# Fitting a nanobody to the aromatic loops of a leucine-rich repeat protein

Aromatic side chains pose a double problem for a binder. Their broad faces invite nonpolar packing, while tyrosine hydroxyls and tryptophan ring nitrogens need hydrogen-bond partners once water is displaced. Such rings lay among polar and charged residues in the loops of this target, a BspA family leucine-rich repeat surface protein from Spiroplasma (the sequence may represent a single domain).

Target sequence: MPKTIKEVPDKLPSEITSLNFMFLGASQFNQDLSTWDVSRVEDMVGTFANTLAFNQDISKWDSSKVVDMGYMFYKASLFNKDLSKWNVNEVLWHGWFAKNSEFENDPNKWPKFKN

Starting nanobody (VHH), 118 residues: QVQLVESGGGLVQAGGSLRLSCAASRSLSGYSLMGWYRQAPGKQRELVADIFGERSPIYADSVKGRFTIARDNAKNTAYLQMNSLKPEDTAVYYCNAIDRDDEGEDLWGQGTQVTVSS

Predicted complex (target, then binder):
């Protein structure tokens, strides 16, 4: 991905099955992503890692096929929306999901990881 | 079990340079995180730098512009180039890695001492 993402399309292309590191280090990105259809996405590794401004409500994302959420909010400065209703039954790895982030302080809002 | 082997620490005068290396005992995935933490006497361990696979590195504010992390995935090795060293950089430096192939557990090296004399 470009080193400074500022905006993305309103729709996620249907061939995309990985959001790994998509917004890594995006300092100004805070676009509403609620219209993205992520039902085919299998991996969300580091998707919002080290983001500085992102805090959009993604609670309605269909995460049911995701197997890996490691680092997803690692060092994310602002994100703090409620993801506790996400379907994470297929998630096998979520190491450092929100380590060193604002979201680390609100584990009641995290997905309810099984392992 | 993956093992991390650190090298390159030592004693250096202020303004000098050191290069730390951390070799993993096997190949790590392109999504793995490798990095460096440090712990000075009487302080908590703090992040210095890390890098996700071949992604842009992340640095602590206190080292930005002076330290550079790089990763050679062919050698399963992370490097920390430390330039313009200051006495406050004195600490034990620990290599850290996380990869899902290790069931998501943190891996830590034994640590290497860096001492910066004034």
């Amino acid at each position: 991905m470009p080193k400074t993402i500022k905006e993305v399309p309103d729709k996620l292309p249907s061939e995309i099955t990985s959001l790994n590191f998509m917004f890594l280090g995006a300092s100004q990105f805070n676009q509403d992503l609620s219209t993205w259809d992520v039902s085919r996405v299998e991996d969300m590794v580091g998707t919002f890692a080290n983001t500085l401004a992102f805090n959009q409500d993604i609670s309605k994302w269909d995460s049911s096929k995701v197997v890996d959420m490691g680092y997803m909010f690692y060092k994310a400065s602002l994100f703090n929306k409620d993801l506790s209703k996400w379907n994470v039954n297929e998630v096998l790895w979520h190491g450092w999901f929100a380590k060193n982030s604002e979201f680390e302080n609100d584990p009641n809002k995290w997905p309810k990881f099984k392992n | 079990q993956v093992q991390l082997v650190e090298s390159g620490g030592g004693l250096v005068q202020a303004g000098g340079s050191l290069r730390l290396s951390c070799a993993a005992s096997r190949s790590l995935s392109g999504y793995s995180l490798m990095g460096w933490y440090r712990q000075a006497p009487g302080k908590q361990r703090e992040l210095v730098a890390d890098i996700f696979g071949e992604r842009s590195p992340i640095y602590a504010d206190s080292v930005k512009g002076r330290f550079t992390i790089a990763r050679d995935n062919a050698k399963n090795t992370a490097y920390l180039q430390m330039n313009s060293l200051k006495p406050e950089d004195t600490a034990v430096y620990y290599c850290n890695a996380i990869d899902r192939d290790d069931e998501g557990e943190d891996l830590w090296g034994q640590g290497t001492q860096v001492t910066v004399s004034s």

All structures and binding outcomes here were computed, not measured. Numbering runs sequentially along each chain and follows no antibody scheme. Each variant was built on the best design so far, the incumbent, and compared with it.

At the start, the binder's Y31 in CDR1 touched the target's N20 and F21, and F52 in CDR2 lay against the target's F21, L24, A49, Y71 and Y74. In CDR3, I98 met the target's Y71, W93 and W96, while R100 formed a salt bridge with the target's D68.

## CDR2 beside the target's F21 and L24

The first variant, S56N in CDR2, was expected to be a stronger binder. Serine had only grazed the target's L24, whereas the larger asparagine rested against the target's F21. The pose also shifted: the binder's D50 gained a salt bridge to the target's K75, and the binder's L33 came away from the target's Y71 and W96, among other changes. The benefit may therefore have come from the new seating as much as from asparagine itself. S56N was carried forward.

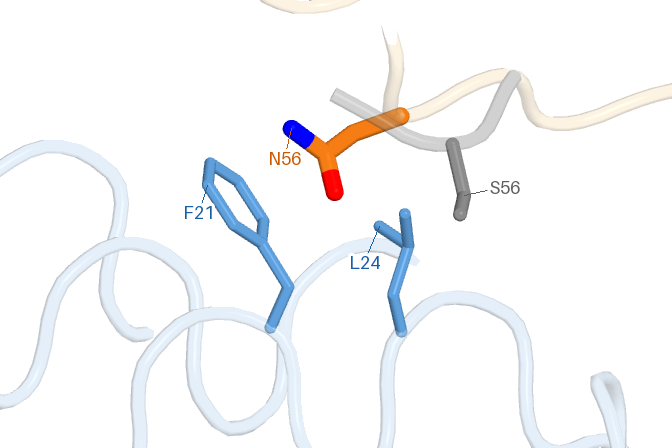
S56N near the target's F21 and L24, with the old binder laid onto the new pose; in close-ups the old side chain is gray, the new one orange and target residues blue. Dashes in these pictures mark polar contacts in a single prediction; a bond that most other predictions lack is treated as absent in the text.

## CDR3 and CDR1 on the aromatic patches

With I98K in CDR3, the modelled interaction became much stronger. Lysine kept isoleucine's packing against the target's Y74 and W96 and added a hydrogen bond to Y74 and a backbone hydrogen bond to the target's Y71. The binder's L33 and D99 also gained backbone hydrogen bonds, to the target's Y71 and W96 respectively. Lysine's flexible hydrocarbon stem and polar tip plausibly suited these rings, though the gain extended beyond one side chain. This variant became the incumbent.

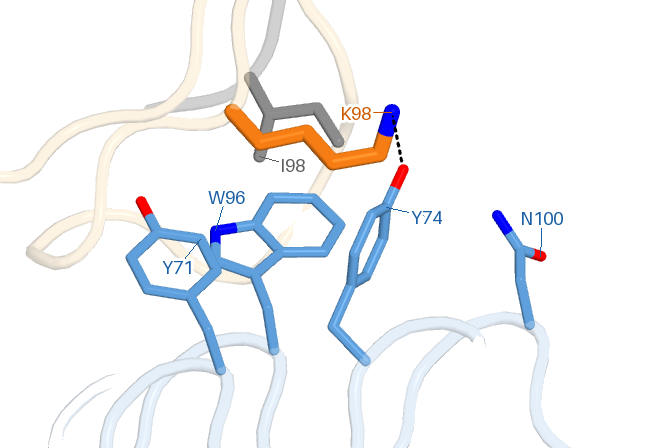
I98K among the target's Y71, Y74 and W96.

Y31E in CDR1 gave what was expected to be a weaker binder. Tyrosine had hydrogen-bonded to the target's N20 and covered its F21 and V45, but glutamate merely brushed the target's F21 and Y71. A carboxylate was probably a poor substitute for a ring on this nonpolar patch, and tyrosine stayed.

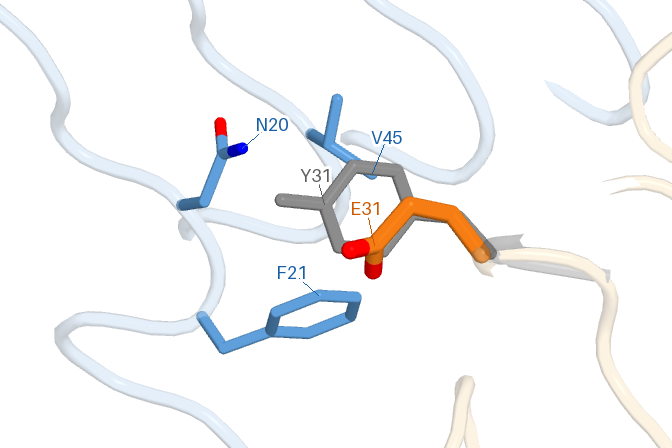
Y31E beside the target's N20, F21 and V45.

The replacement K98R weakened the modelled interaction sharply. Arginine made the same hydrogen bonds to the target's Y71 and Y74 and the same packing against Y74 and W96, so the contacts did not explain the loss. Keeping the positive charge was evidently not enough, and lysine was retained.

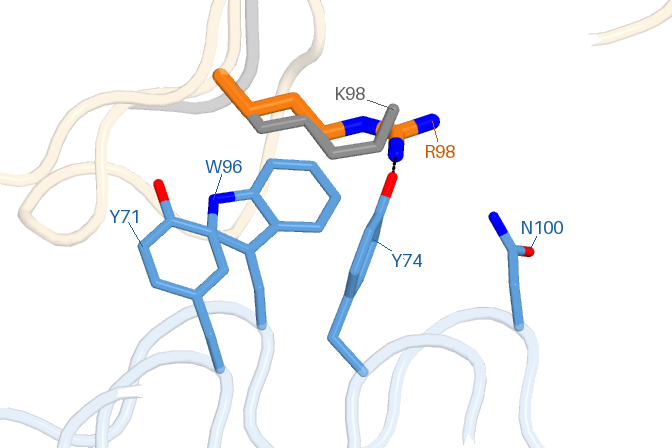
K98R with the target's Y71, Y74 and W96.

## CDR3 near the target's W96, with CDR2 replacements

After E103L in CDR3, the modelled interaction was weaker. Glutamate had lain against the target's G95 and W96, whereas leucine touched the target's H94 instead. The extra hydrophobicity thus covered no more of the tryptophan, although the move alone did not clearly account for the decline. The incumbent stood.

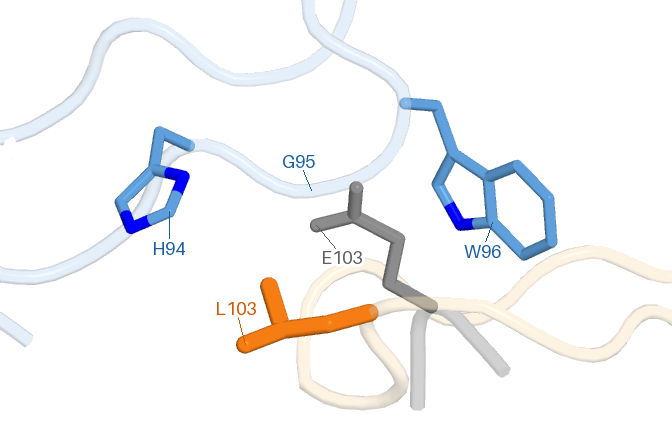
E103L near the target's H94, G95 and W96.

A variant combining F52W in CDR2 with E105W and D106V in CDR3 was expected to be a far weaker binder. It could not be placed reliably on the target. The binder's F52 had nestled against the target's F21, L24 and Y71, while the two acidic residues had scarcely reached the target's W96. A larger ring may have crowded position 52, but no single replacement could be blamed, and none was kept.

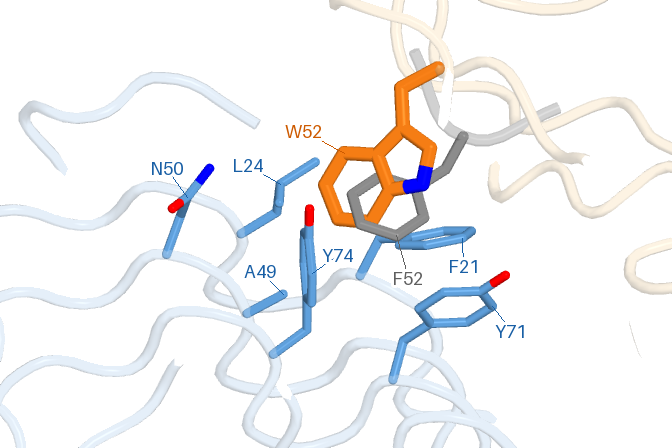
F52W with the target's F21, L24, Y71 and Y74.

Together, P57I in CDR2 and K98L and E103P in CDR3 left the modelled interaction about unchanged. Unlike the proline it replaced, I57 made steady contact, a backbone hydrogen bond to the target's K3. L98 kept the backbone bond to the target's Y71 and packed against its Y71, Y74 and W96, while P103 took over glutamate's contacts with the target's G95 and W96.

Leucine could not hydrogen-bond to the target's Y74, but the binder's Y37 and D50 now did. Gains may have offset losses, so this did not establish leucine as lysine's equal. The incumbent remained.

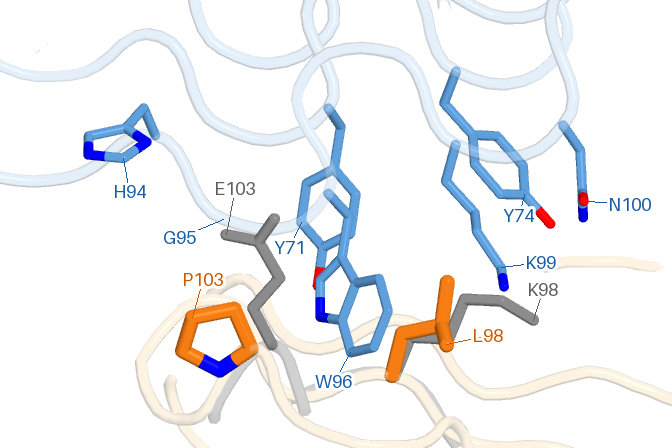
K98L and E103P near the target's Y71, Y74, G95 and W96.

## CDR3 around the target's D68 and W93

R100D in CDR3 was expected to make a much weaker binder. Arginine had paired with the target's D68, made a backbone hydrogen bond to its Y71 and lain against its Y71 and W93. With aspartate, no dependable pose emerged. Presumably the short acid both gave up the packing and brought a like charge toward D68, and it was discarded.

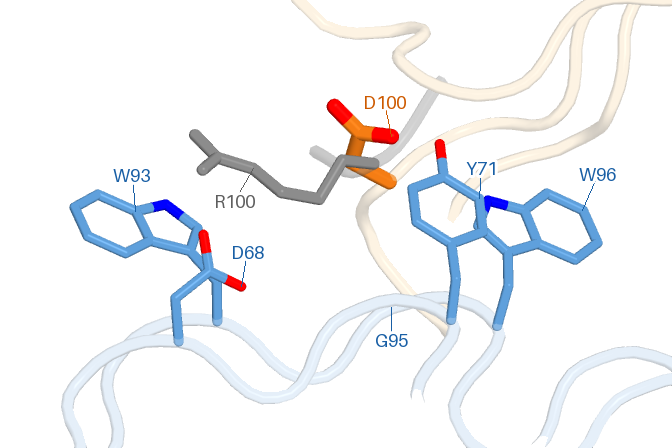
R100D near the target's D68, Y71 and W93, with the variant laid onto the earlier design's pose.

R100M likewise made the modelled interaction far weaker. Methionine is long and uncharged, yet it too left the pose uncertain, so repulsion could not be the whole explanation at this position. Arginine's combination of a salt bridge and a flat group able to lie on aromatic rings seemed to matter, and it was kept.

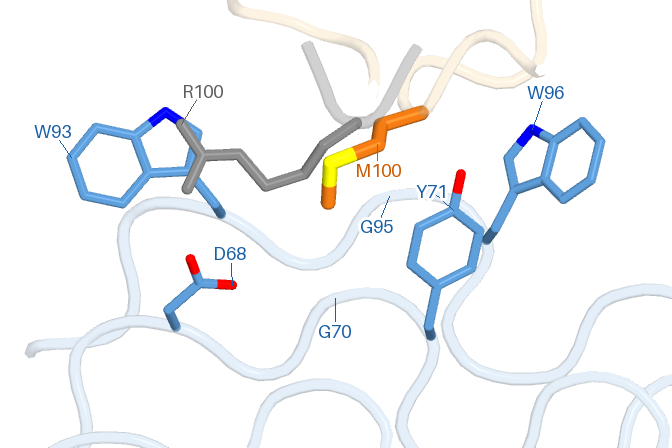
R100M among the target's D68, Y71 and W93.

For E103R, the modelled interaction stayed roughly as it was. Arginine exchanged glutamate's packing on the target's G95 and W96 for a hydrogen bond to its H94, and the binder's K98 lost its bond to the target's Y74. Tolerance of a charge reversal suggested that position 103 did not need an acid. The replacement was not adopted.

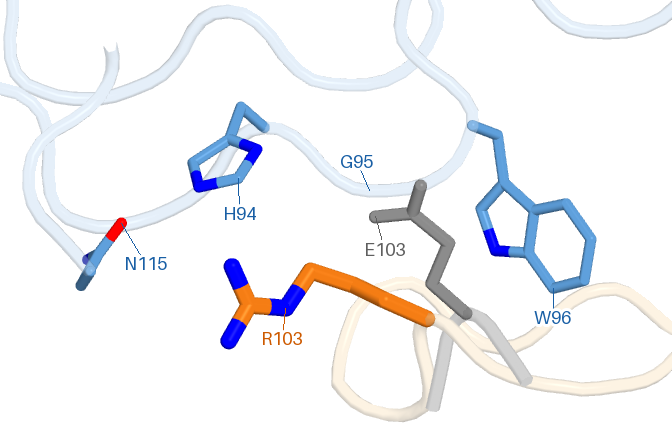
E103R beside the target's H94, G95 and W96.

## The loop margins and the aromatic centre

G30P in CDR1, combined with E103P and D106E in CDR3, made the modelled interaction stronger. Position 30 had no lasting contact before or after, P103 touched the target's G95 but no longer its W96, and E106 skimmed W96 as aspartate had. These contacts offered no explanation. Prolines restrict the backbone and may have steadied the loops, but no replacement was tested alone. All three entered the incumbent.

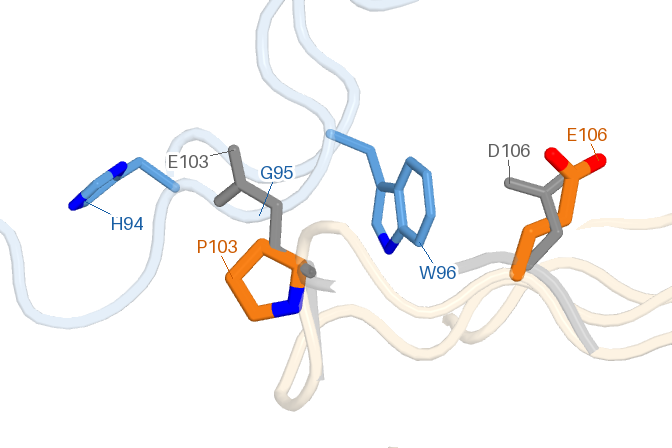
E103P and D106E near the target's H94, G95 and W96.

The reversion K98I was expected to be a far weaker binder. Isoleucine still lay against the target's Y74 and W96, but the hydrogen bonds to its Y71 and Y74 disappeared. The binder's L33, R100 and P103 also lost packing, which suggested that position 98 influenced how the surrounding loops sat. Lysine stayed.

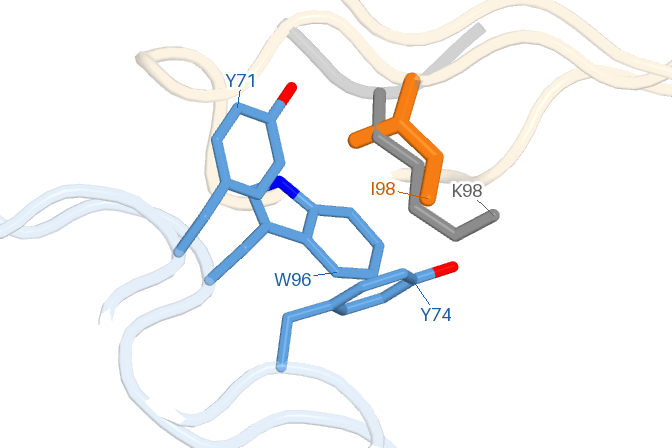
K98I with the target's Y71, Y74 and W96.

Y31E, tried on this newer incumbent, weakened the modelled interaction greatly. Tyrosine's packing against the target's F21 and V45 gave way to glancing contacts, and the binder's K98 lost its hydrogen bond to the target's Y74. Since tyrosine had no bond to the target's N20 in this incumbent, its ring was the likelier asset. It was again retained.

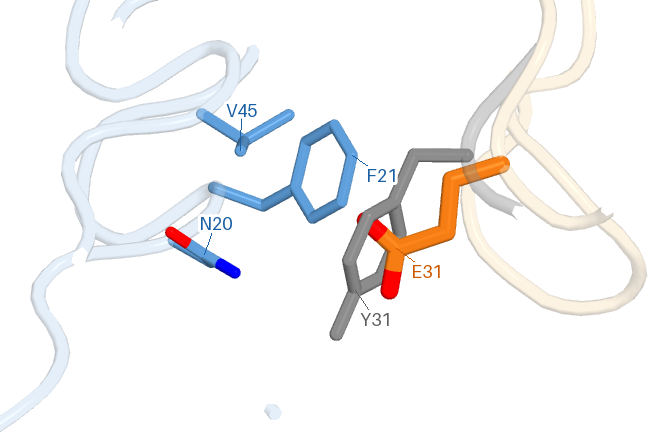
Y31E near the target's N20, F21 and V45.

With K98Q, the design was expected to be a much weaker binder. Glutamine, like arginine, reproduced lysine's hydrogen bonds to the target's Y71 and Y74 and its packing on Y74 and W96. Those contacts were therefore insufficient to explain the preference for lysine, which may have reflected its particular shape and charge together. The incumbent was unchanged.

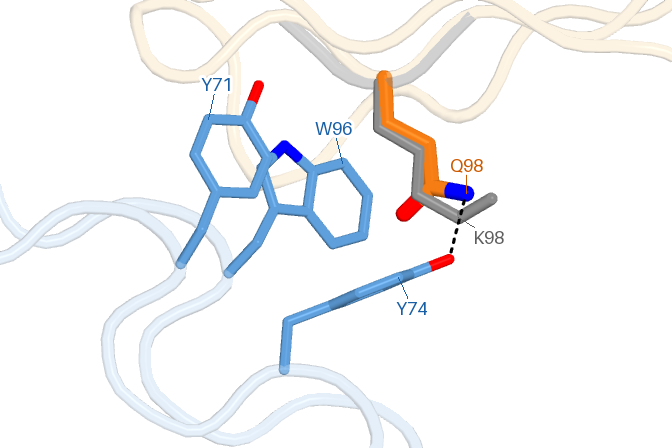
K98Q among the target's Y71, Y74 and W96.

## Lightly touching residues and their neighbours

D50V in CDR2 made the modelled interaction far weaker. No trustworthy pose was found, even though aspartate had only lightly touched the target's Y74 and K75. It had bonded to one or the other in several earlier models, so a branched nonpolar residue may have suited this polar spot poorly, or disturbed the binder's own loop. Aspartate was kept.

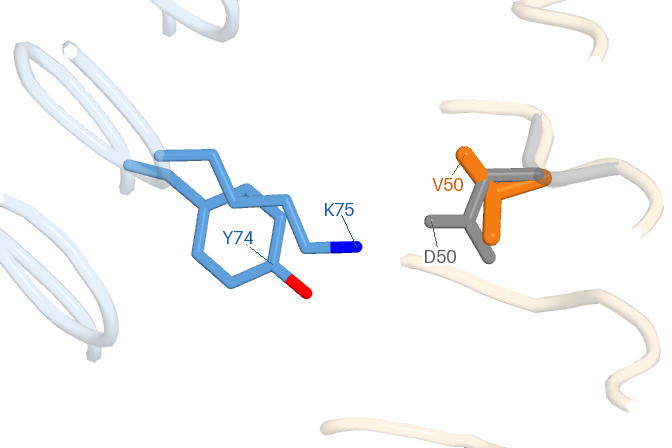
D50V near the target's Y74 and K75, with the variant laid onto the earlier design's pose.

G104Y in CDR3 was expected to be neither a stronger nor a weaker binder. Glycine had just reached the target's W96, and tyrosine made no sustained contact at all. The added ring apparently found no partner and was not carried forward.

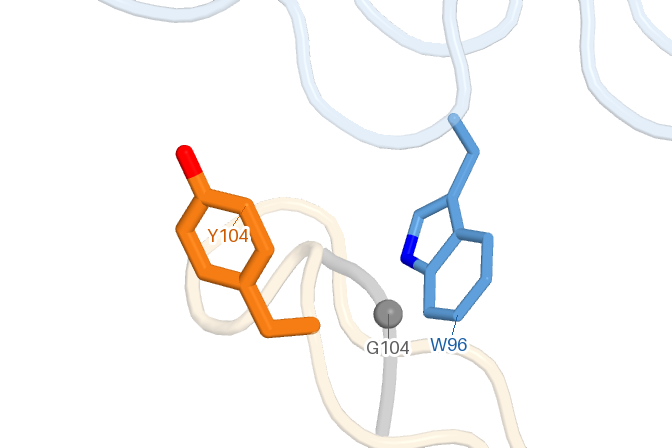
G104Y and the target's W96.

When D50L and F52M in CDR2 were joined by R100Q in CDR3, the modelled interaction became much weaker. The pose was unreliable. The variant had removed the acid near the target's K75, the ring against its F21, L24 and Y71, and the partner of its D68. The result agreed with the single replacements at positions 50 and 100 but could not isolate the effect of F52M. The incumbent held.

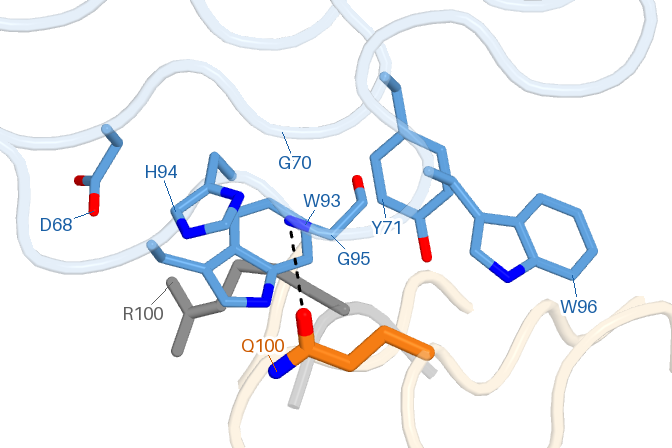
R100Q near the target's D68, Y71 and W93.

S32N and L33I in CDR1, together with E106Y in CDR3, produced what was expected to be a far weaker binder. Again no pose could be trusted. The binder's S32 and E106 had been marginal to the target's Y71 and W96 respectively, whereas L33 had packed against the target's Y71 and Y74 and made a backbone hydrogen bond to Y71. Branching closer to the backbone may have upset that fit, but the effects were inseparable, and all three were dropped.

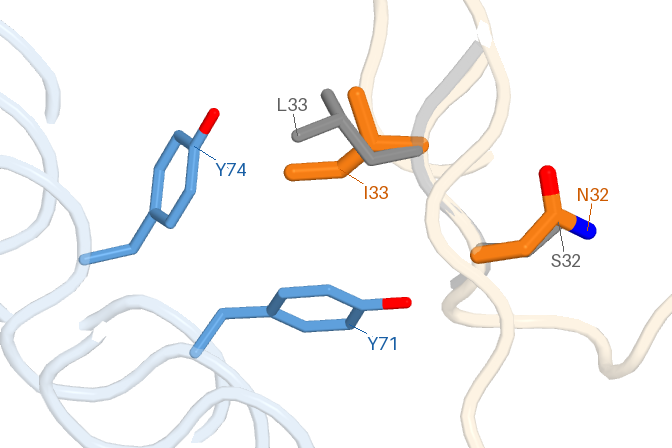
L33I and S32N near the target's Y71 and Y74, with the variant laid onto the earlier design's pose.

## The whole interface

The best design carried G30P, S56N, I98K, E103P and D106E. It was expected to be a far stronger binder than the starting nanobody, and its interface was predicted with confidence.

Final sequence: QVQLVESGGGLVQAGGSLRLSCAASRSLSPYSLMGWYRQAPGKQRELVADIFGERNPIYADSVKGRFTIARDNAKNTAYLQMNSLKPEDTAVYYCNAKDRDDPGEELWGQGTQVTVSS

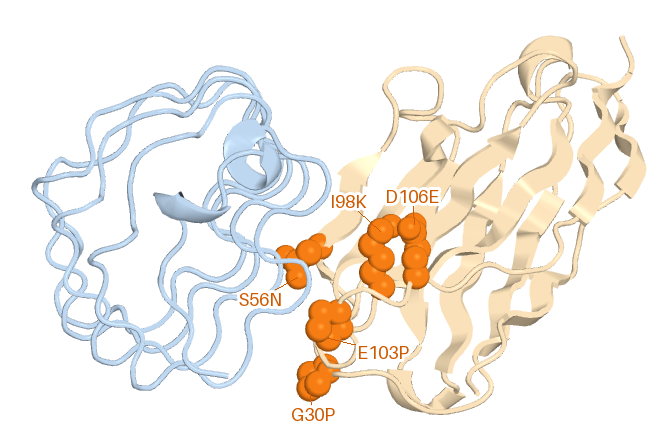
The final complex, with the target pale blue, the binder pale orange and side chains that differ from the start as orange spheres.

The predictions favored a binder anchored by CDR3, with K98 against the target's Y74 and W96 and R100 spanning its D68, Y71 and W93. Between and beside them, the binder's D99 and D101 hydrogen-bonded to the target's W96 and W93, though neither was varied. Around this centre, the predictions favored an aromatic Y31 over the target's F21 and V45, N56 beside the target's F21, and an acidic D50 near its Y74 and K75. The binder's L33 and F52 supplied nonpolar packing on the target's rings, but were replaced only in combinations. Positions 103 and 104 were more tolerant, and the prolines at 30 and 103 were favored only as a set with E106.

The predictions argued against glutamate at binder position 31, valine at 50, leucine at 103, aspartate or methionine at 100, and isoleucine, arginine or glutamine at 98. Adding hydrophobic bulk was not in itself rewarded. On this aromatic site, the models favored rings and leucine over the nonpolar patches, and long basic side chains where rings and polar groups lay together.